A lysine juts from a loop near the C terminus of the target, a bacterial toxin, just beyond a helix that carries an arginine and a tyrosine. From there the site extends across strands that mix hydrophobic and charged side chains. The binder is an antibody Fv. Every structure and every effect on binding described here is predicted by computer, not measured.

Target sequence: MKPINWNSDKNVALKIERGVSFEEVLVAISQGALLDVVIHPNEEKYQNQRIFIVRIRGYAYLVPFVETDGEIFLKTVIPSRNATKRYISKGKNNE

Starting Fv: VH: QVQLVQSGAEVKKPGASVKVSCKAFGYSFLYHIIHWVRQAPGQGLEWVGWILPRFGFTNYAQKFQGRVTMTRDTSISTAYMELSRLRSDDTAVYYCARDHQGVPGLAIWGQGTMVTVSS VL: DIQMTQSPSSVSASVGDRVTIACRASESVYSALNWYQQRPGKAPQLLIYAASNLESGVPSRFSGSGSGTDFTLTINSLQPEDFATYYCQQSYNVPFTFGGGTKLEIK

A model of the two together, with the target as the first chain:
């Protein structure tokens, strides 16, 4: 399997600012919490980017990544209300 | 037309291995998770594991860990499940199934492959 | 592993009846609960995903409700083709366990 890599400074920032990490993404995938893989909606700006949609602690996260011959490189981890509603729980606004 | 077509029935002796194939048609094989589910005669459904074809990521139910191997050949859009050290209680219909496009649930199922283990 | 308990194990009903099938998870699966119909000799078919979403092509007489640990499949105005076994399945954590099934018999 190709190695999965990321920017270490970005990972530190994610932990501080969003309470989530790339390690948690890997754990989620290994535990079967990979909900989907989609093409980045802005293909012109983000060519060859796809998005892992993963569940972490009951919430859905978008994880944009780039695949090269040598690696899978994770760009960031974004919480998504819309993905949570679609894949996990309908939820209620203001509830 | 989206479909999954499985290999034919198998009869095996205890201790042998079986490899069931699941060929995908009508969709992009690489990025949809393929699940394997079995059903012993007259019994309920039992989840065996999944594979993501692009990366070869797998997850197996603990009951099958060490006996099951899920692989794929992306050039022919085919997933495989191999079960080793067969026992009589592995006699079942084995299904492959694909997740729903962008939603949970197993929306597309293969026709099933009967595997009979008898001495 | 998350255990899924279905009740009843079988039910006998008449055409036109309303039938309710329960599914309970041993721990919260939020709304990650799917329902399948399996007719004799056939592969299962998805009816409901994410607790309450009707799969495309499934008749509107089928509905799902619940969240957390307690879920219900309801069939309104039962039809002869609804004779089948119904399974719930949680898709929150591996292994993605199924309930034991509910066999629906038409009187």
């Amino acid at each position: 399997m190709k190695p999965i890599n990321w920017n270490s400074d970005k990972n530190v920032a994610l932990k501080i600012e969003r309470g989530v990490s790339f390690e948690e993404v890997l754990v989620a995938i290994s535990q079967g919490a990979l909900l989907d893989v989609v093409i980045h909606p802005n293909e012109e700006k983000y060519q060859n980017q796809r998005i892992f949609i993963v569940r972490i602690r009951g919430y859905a996260y978008l994880v944009p990544f780039v695949e090269t011959d040598g690696e899978i490189f994770l760009k960031t981890v974004i919480p998504s209300r819309n993905a949570t509603k679609r894949y996990i729980s309908k939820g209620k606004n203001n509830e | 037309q989206v479909q999954l077509v499985q290999s034919g029935a198998e009869v095996k002796k205890p201790g042998a291995s079986v490899k069931v194939s699941c060929k995908a048609f009508g969709y992009s094989f690489l990025y949809h998770i393929i699940h394997w589910v079995r059903q012993a005669p007259g019994q309920g459904l039992e989840w065996v594991g999944w594979i993501l074809p692009r990366f070869g990521f797998t997850n197996y139910a603990q009951k099958f860990q060490g006996r099951v191997t899920m692989t794929r050949d992306t050039s022919i859009s085919t997933a495989y499940m191999e079960l080793s050290r067969l026992r009589s209680d592995d006699t079942a219909v084995y299904y492959c199934a694909r997740d729903h496009q962008g939603v949970p649930g197993l929306a597309i199922w293969g026709q099933g492959t009967m595997v009979t283990v008898s001495s | 592993d998350i255990q899924m308990t279905q009740s009843p194990s079988s039910v006998s009903a008449s055409v036109g009846d309303r039938v309710t099938i329960a599914c309970r998870a041993s721990e919260s699966v939020y709304s990650a609960l799917n329902w399948y119909q399996q007719r004799p000799g056939k592969a299962p078919q998805l009816l409901i995903y994410a607790a309450s979403n009707l799969e495309s092509g499934v008749p509107s007489r089928f509905s799902g409700s619940g969240s957390g640990t307690d879920f219900t499949l309801t069939i309104n105005s039962l039809q002869p083709e609804d004779f089948a076994t119904y399974y719930c399945q949680q898709s929150y954590n591996v292994p993605f366990t199924f309930g034991g099934g509910t066999k629906l018999e038409i009187k």

The prefixes H: and L: mark the antibody's heavy and light chains, and residues without a prefix belong to the toxin. Numbering is sequential along each chain. Each candidate is made from and compared with the parent, the best design so far.

In the starting model, CDR-H2 lays H:Phe55 and H:Phe57 on a hydrophobic patch that includes Ile29, Phe52 and Ile72. CDR-H3 reaches Asp36, Arg86 and Tyr87, while the light chain meets Arg55 and the stretch from Ile88 to Lys90.

The first candidate, H:p.Gly102Asn in CDR-H3, is expected to enhance affinity and becomes the parent. Glycine and asparagine make the same backbone hydrogen bonds to Asp36, Arg86 and Tyr87, so the contacts do not explain the gain.

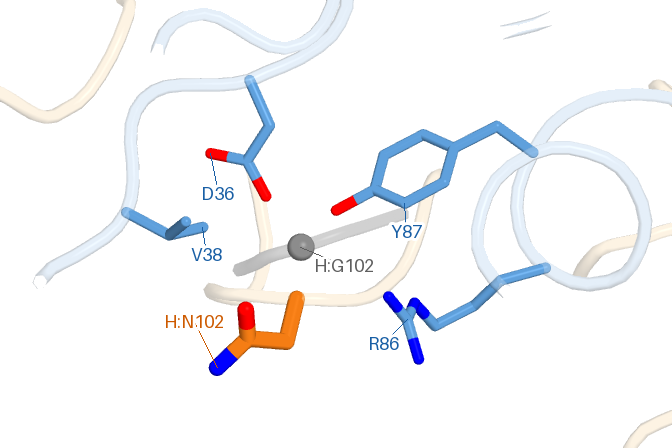
H:p.Gly102Asn beside Asp36, Arg86 and Tyr87, with the old side chain in gray, the new one in orange and toxin residues in blue. Each close-up shows one of several predicted models, with close polar atoms joined by dashes; a bond that most other predictions lack is treated as absent in the text.

Combining H:p.Gln101Arg in CDR-H3 with L:p.Asn93Ser in CDR-L3 is inferior by the score, and the parent stays. In the parent, H:Gln101 only grazes Asp36, Val37 and Val38, whereas L:Asn93 hydrogen-bonds to Arg55. The shorter serine may miss that partner, but the candidate cannot be placed reliably on the toxin, and either mutation could be responsible.

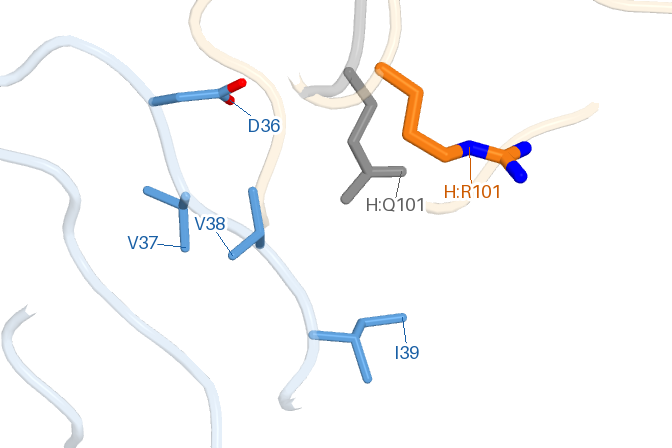
H:p.Gln101Arg alongside Asp36, Val37, Val38 and Ile39.

With L:p.Asn53Asp in CDR-L2, affinity is expected to rise, and the mutation is kept. The asparagine hardly reaches Lys90, while the similarly sized aspartate forms a salt bridge with it. L:Ser31 and L:Ala50 also gain hydrogen bonds to that lysine, although H:Asn59 loses its bond to the Ser30 backbone. Pairing opposite charges is the likely benefit.

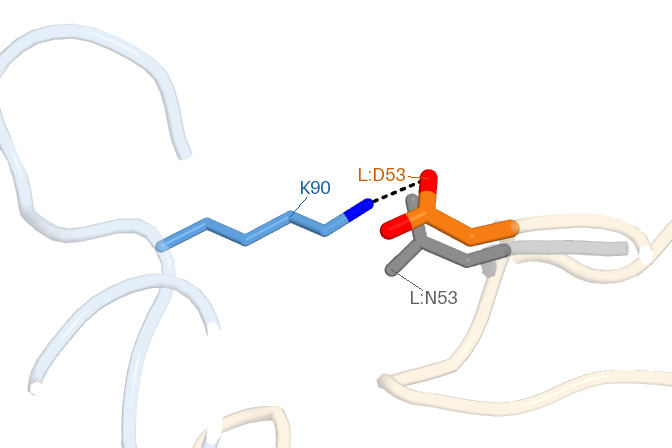
L:p.Asn53Asp with the toxin's Lys90.

H:p.Pro104Ile in CDR-H3 leaves predicted affinity about the same and is not adopted. Proline rests against Arg86 and Tyr87, whereas isoleucine leans on Leu35. Meanwhile, H:Ile33 loses touch with Leu34, and the H:Val103 backbone loses its hydrogen bond to Tyr87. The new packing seems only to offset what is given up.

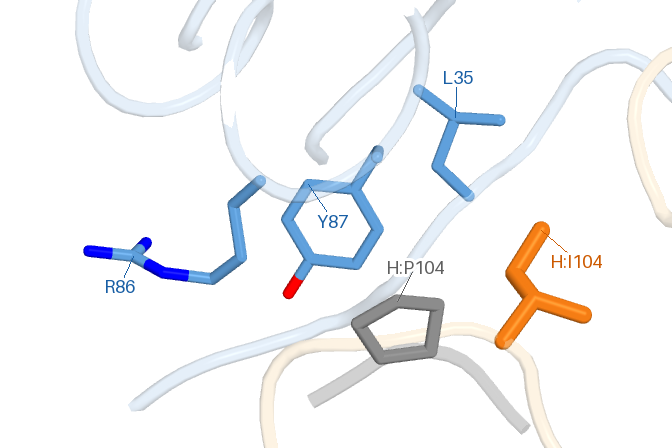
H:p.Pro104Ile among Leu35, Arg86 and Tyr87.

The candidate carrying H:p.Val103Gln in CDR-H3 and L:p.Ser91Phe in CDR-L3 is superior by the score, so both mutations go forward. H:Gln103 keeps valine's backbone hydrogen bond to Tyr87. L:Ser91 only brushes that tyrosine, and the phenylalanine finds no consistent partner on the toxin in this model. These contacts neither explain the gain nor assign it to one mutation.

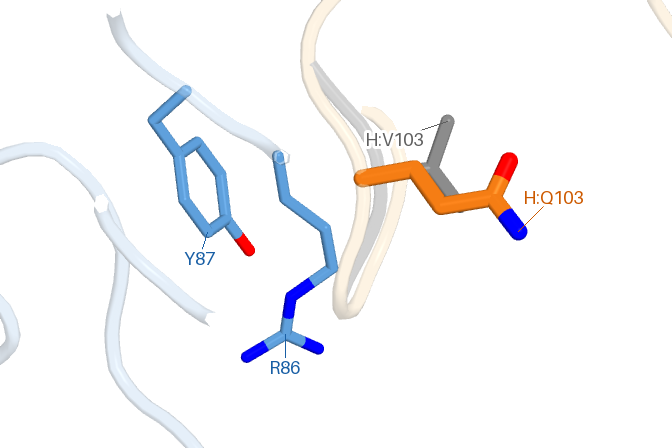
H:p.Val103Gln next to Arg86 and Tyr87.

In CDR-L1, L:p.Tyr30Asn is expected to reduce affinity, so tyrosine remains. Its ring lies against Ile88 and Ser89 in this parent, while the smaller, more polar asparagine reaches only Ser89. Losing the hydrophobic contact with Ile88 is a plausible cost.

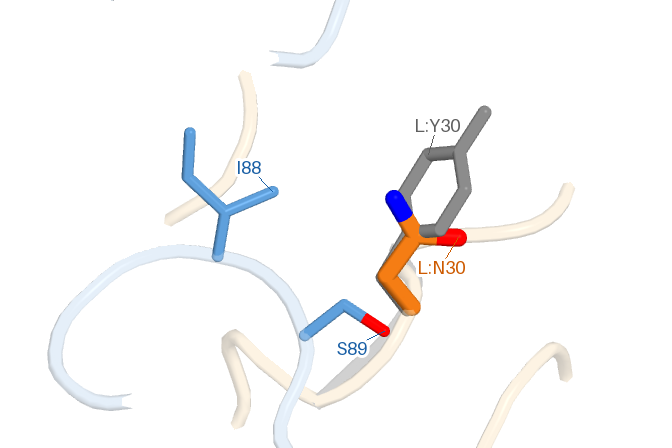
L:p.Tyr30Asn beside Ile88 and Ser89.

Together, H:p.Pro104Tyr in CDR-H3 and L:p.Tyr92Phe in CDR-L3 are far inferior by the score and are dropped. No dependable model of the complex emerges. In the parent, H:Pro104 fits against Arg86 and Tyr87, and L:Tyr92 touches Arg55 and Ile88 while its backbone hydrogen-bonds to Arg55. Trading a compact, rigid proline for a large ring is chemically more drastic than removing a hydroxyl, but the effects cannot be separated.

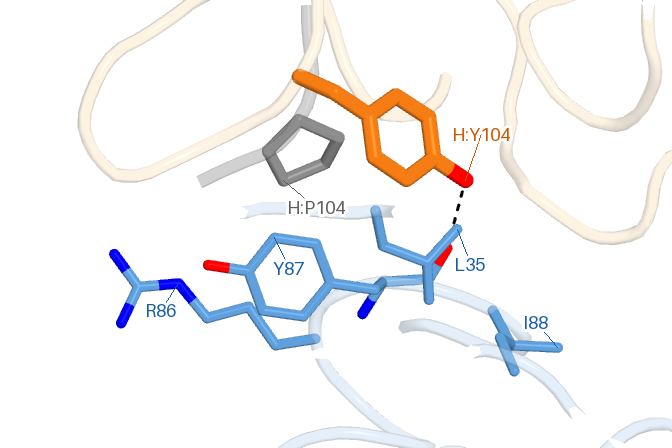
H:p.Pro104Tyr with Leu35, Arg86, Tyr87 and Ile88.

H:p.Phe57Glu in CDR-H2 is expected to reduce affinity sharply, and the parent stands. The phenylalanine nestles against Met1, Ile29 and Phe52. Although the candidate's binding geometry is uncertain, the chemistry suggests a reason: a carboxylate is costly to pull out of water, and these nonpolar side chains offer it little in return.

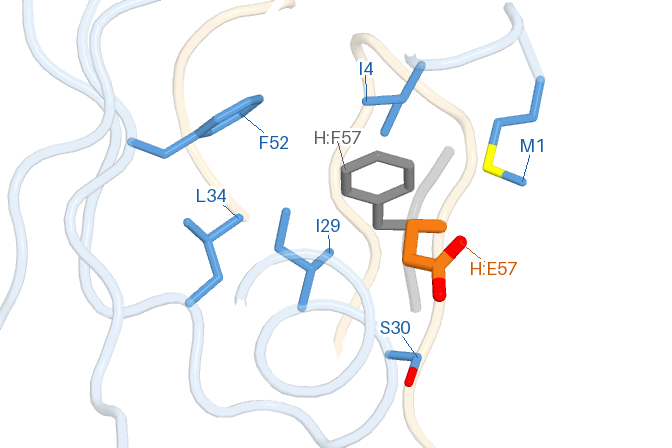
H:p.Phe57Glu amid Met1, Ile4, Ile29, Leu34 and Phe52.

Pairing the CDR-H3 reversion H:p.Asn102Gly with L:p.Ser52Asp in CDR-L2 is superior by the score and gives the new parent. The H:Asn102 backbone bonds to Asp36 and Tyr87 at this stage, and glycine restores the bond to Arg86 as well. At L:52, a hydrogen bond to Lys90 becomes a salt bridge. Both changes look favorable, but this comparison isolates neither.

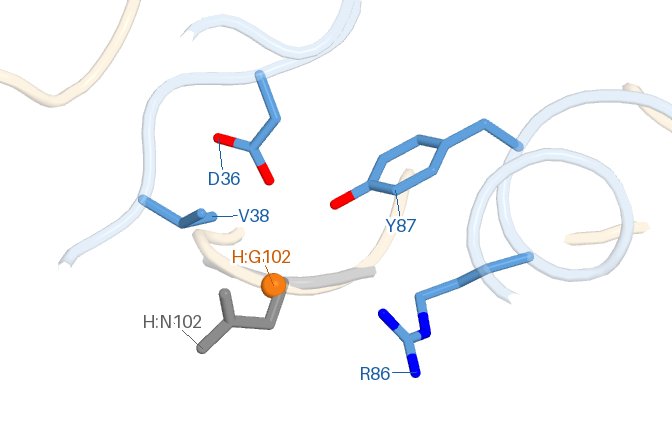
H:p.Asn102Gly near Asp36, Val38, Arg86 and Tyr87.

H:p.Phe55His in CDR-H2 plus L:p.Asn93Trp in CDR-L3 is expected to reduce affinity greatly, and neither is retained. The parent's H:Phe55 sits among Phe52, Phe65, Glu67 and Ile72, and its L:Asn93 hydrogen-bonds to Arg55. Histidine may be too polar for the former site, or tryptophan too bulky for the latter. Without a trustworthy model of the candidate, both ideas remain conjecture.

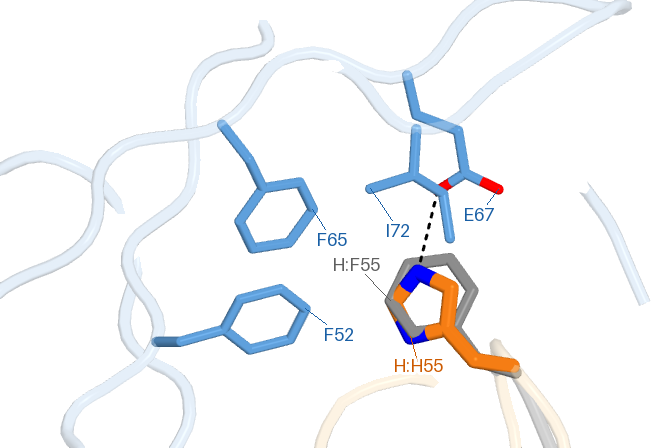
H:p.Phe55His among Phe52, Phe65, Glu67 and Ile72.

The CDR-L2 mutation L:p.Ala50Arg is inferior by the score, so alanine stays. Arginine preserves the backbone hydrogen bond to Lys90 and adds packing against Arg86 and Lys90, but it brings its positive charge close to theirs. Hydrogen bonds from H:Gln101 to Val37 and from H:Gln103 to Tyr87 also disappear. Repulsion and these losses probably outweigh the added contact.

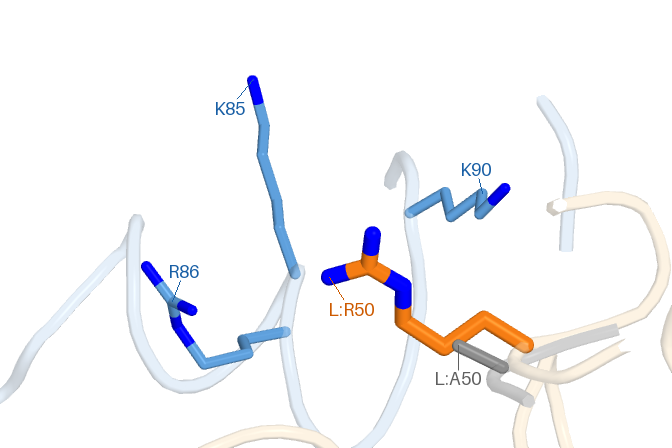
L:p.Ala50Arg beside Lys85, Arg86 and Lys90.

Introducing H:p.Phe57Trp in CDR-H2 with H:p.Asp99Asn in CDR-H3 is expected to enhance affinity, and this candidate becomes the parent. Tryptophan gives up Met1, keeps Ile29 and Phe52, and extends to Ile4, Leu34 and Ile72. H:Asn99 hydrogen-bonds to Asp36, where the aspartate puts like charges side by side. Elsewhere, H:Tyr31 gains contact with Phe65, and H:Gln101 with Val38 and Ile39. Fuller hydrophobic coverage and relief of repulsion may both contribute, in unknown shares.

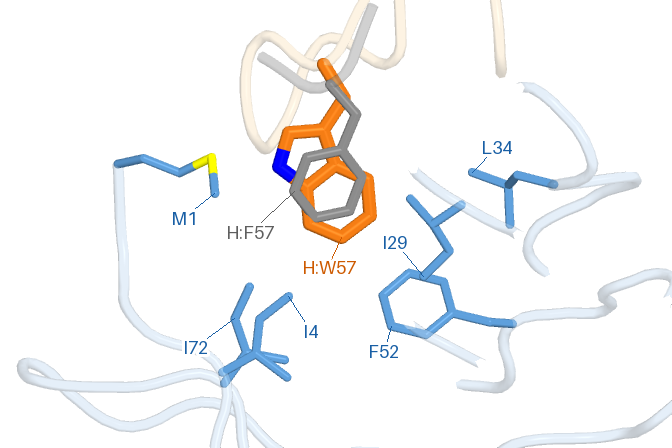
H:p.Phe57Trp with Met1, Ile4, Ile29, Leu34, Phe52 and Ile72.

The reversion L:p.Asp52Ser in CDR-L2 is about level by the score, and the parent keeps its aspartate. The salt bridge to Lys90 returns to a hydrogen bond, and H:Gln101 loses contact with Ile39. With L:Asp53 already paired to the lysine, another acid may add little. This cautions against crediting L:Asp52 alone for the earlier gain.

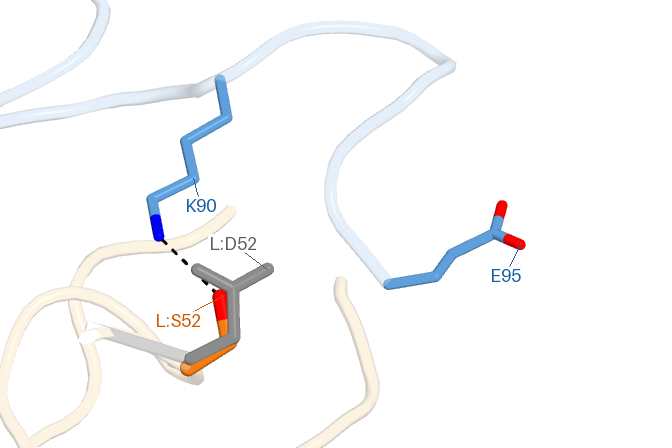
L:p.Asp52Ser shown with Lys90 and Glu95.

For the adjacent CDR-L1 mutations L:p.Ser31Gly and L:p.Ala32Val, a large reduction in affinity is expected, and both are set aside. Glycine keeps the main-chain hydrogen bond with Ile88 but lacks serine's contact with Ser89 and its bond to the Lys90 backbone. Valine presses against Tyr87 and Ile88 but loses alanine's main-chain bond with Ile88. Although L:Tyr30 gains contact with Ile88, the heavy chain loses the links from H:Tyr31 to Phe65, H:Asn99 to Asp36 and H:Gln101 to Ile39. Disturbing this close backbone pairing may shift the whole interface.

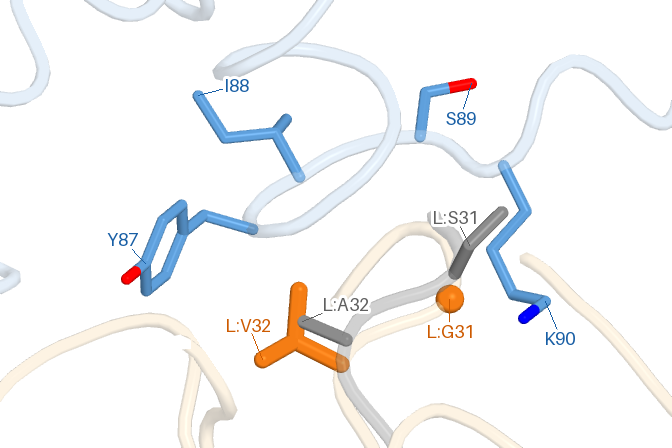
L:p.Ser31Gly and L:p.Ala32Val along Tyr87, Ile88, Ser89 and Lys90.

Tried on the current parent, L:p.Tyr30Asn is expected to leave affinity essentially unchanged, and it is not carried forward. Here tyrosine and asparagine both touch only Ser89. There is no Ile88 contact to lose, which may be why the earlier penalty is absent. A mutation's effect can depend on the design that receives it.

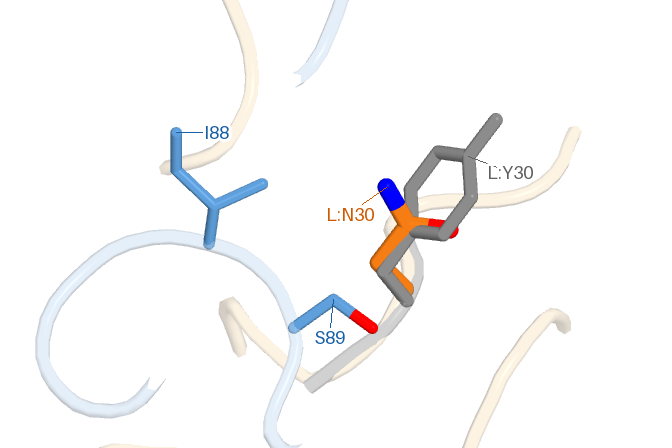
L:p.Tyr30Asn next to Ile88 and Ser89.

A candidate with H:p.Gln103Val in CDR-H3 and L:p.Ala32Tyr in CDR-L1 is far inferior by the score and is discarded. Its position on the toxin is unresolved. The parent uses the backbone at both sites, H:Gln103 bonding to Tyr87 and L:Ala32 to Ile88. Since H:Val103 makes the same bond in earlier designs, crowding by the tyrosine is a reasonable suspicion, though it is not tested alone.

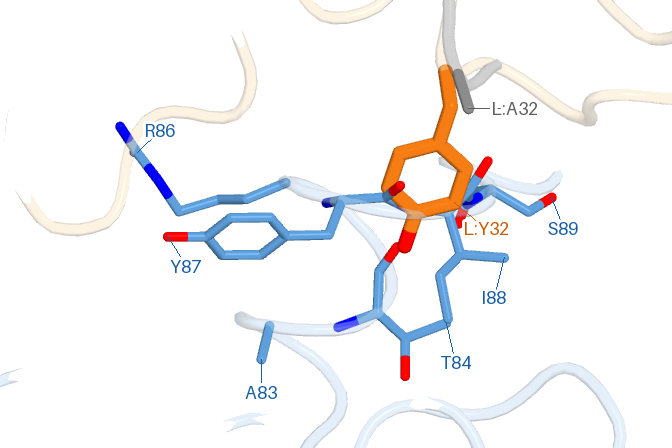
L:p.Ala32Tyr superimposed on the parent's pose, near Arg86, Tyr87, Ile88 and Ser89.

H:p.Tyr31Lys in CDR-H1, joined by the framework mutation L:p.Tyr49Asp, is expected to reduce affinity severely, leaving the parent in place. H:Tyr31 lies against Val37, Arg50 and Phe65 and hydrogen-bonds to Glu67. Lysine instead touches Ile39 and Arg50, with its charge near the arginine's. H:Arg54 also ends up close to Arg50, and H:Trp57 loses Leu34. L:Asp49 turns a glancing contact with Arg86 into a salt bridge, and H:Gln103 and L:Ser31 gain packing, but these apparently cannot make up for the lost ring and the repulsion.

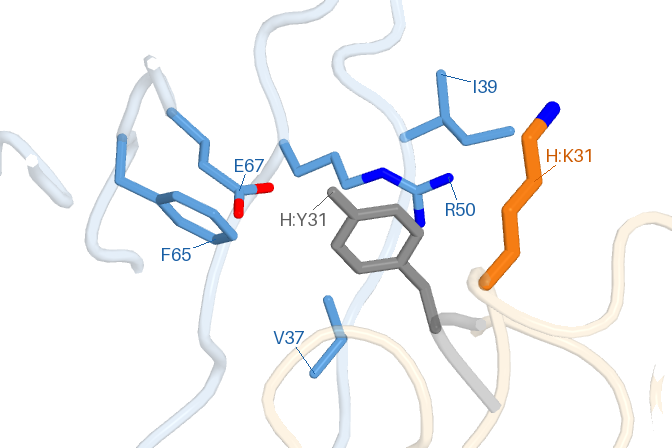
H:p.Tyr31Lys among Val37, Ile39, Arg50, Phe65 and Glu67.

H:p.Gln101Arg in CDR-H3 with L:p.Ala50Gln in CDR-L2 is comparable by the score, and the parent is retained. Arginine at H:101 covers Val38 and Ile39 just as glutamine does. L:Gln50 keeps the backbone bond to Lys90, adds hydrogen bonds to the Lys85 and Ile88 backbones, and rests on Arg86, Tyr87 and Lys90, while L:Tyr30 picks up Ile88. The contacts do not reveal why this richer network brings no predicted gain.

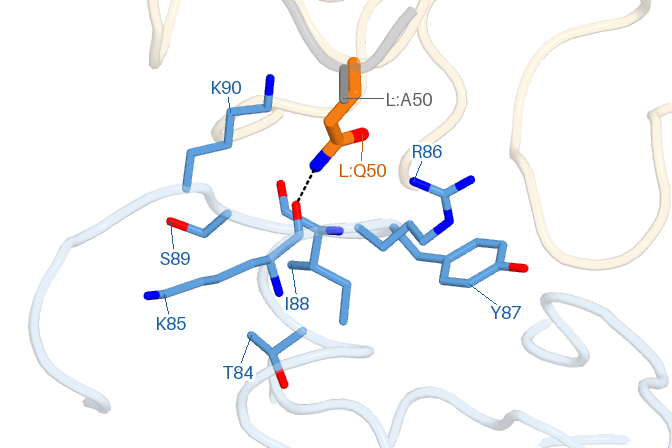
L:p.Ala50Gln beside Lys85, Arg86, Tyr87, Ile88 and Lys90.

The best design overall is the candidate that introduces H:p.Phe57Trp and H:p.Asp99Asn. It also inherits H:p.Val103Gln, L:p.Ser52Asp, L:p.Asn53Asp and L:p.Ser91Phe, whose ring meets Tyr87 in this model. Its interface is predicted with confidence, and it is far superior to the starting Fv by the score.

Final Fv: VH: QVQLVQSGAEVKKPGASVKVSCKAFGYSFLYHIIHWVRQAPGQGLEWVGWILPRFGWTNYAQKFQGRVTMTRDTSISTAYMELSRLRSDDTAVYYCARNHQGQPGLAIWGQGTMVTVSS VL: DIQMTQSPSSVSASVGDRVTIACRASESVYSALNWYQQRPGKAPQLLIYAADDLESGVPSRFSGSGSGTDFTLTINSLQPEDFATYYCQQFYNVPFTFGGGTKLEIK

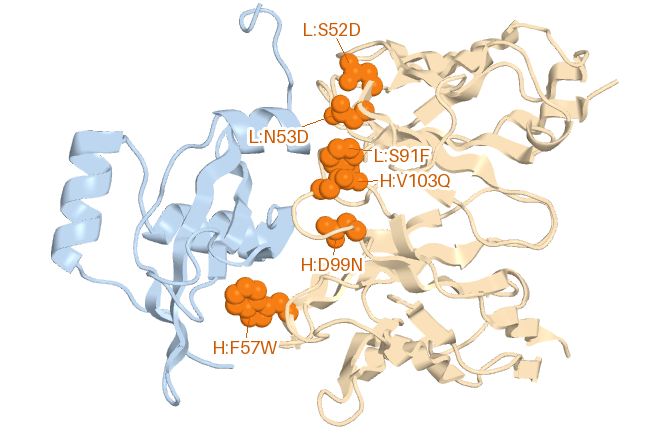
The whole final complex, with the toxin in pale blue, the antibody in pale orange and the side chains that differ from the start as orange spheres.

Against this toxin, the predictions favor aromatic side chains over the hydrophobic patch: tryptophan at H:57, phenylalanine at H:55, and tyrosine at H:31, which also bonds to Glu67. They favor a neutral hydrogen-bonding residue at H:99 opposite Asp36, although its benefit is seen only together with H:Trp57. Lys90 is best met by an acid at L:53, while serine and aspartate serve about equally at L:52.

Much of the remaining interface relies on backbone hydrogen bonds, from H:102 and H:103 to Tyr87 and from L:31 and L:32 to Ile88. Glycine and asparagine both fit at H:102, and the models favor keeping the small serine and alanine at L:31 and L:32. L:Tyr92 and L:Asn93 engage Arg55 and are prudent to preserve, though they are varied only in paired mutations. The predictions argue against a charge in the hydrophobic patch, a positive side chain facing Arg86 and Lys90 or, less certainly, Arg50, and added bulk where the antibody and toxin backbones meet.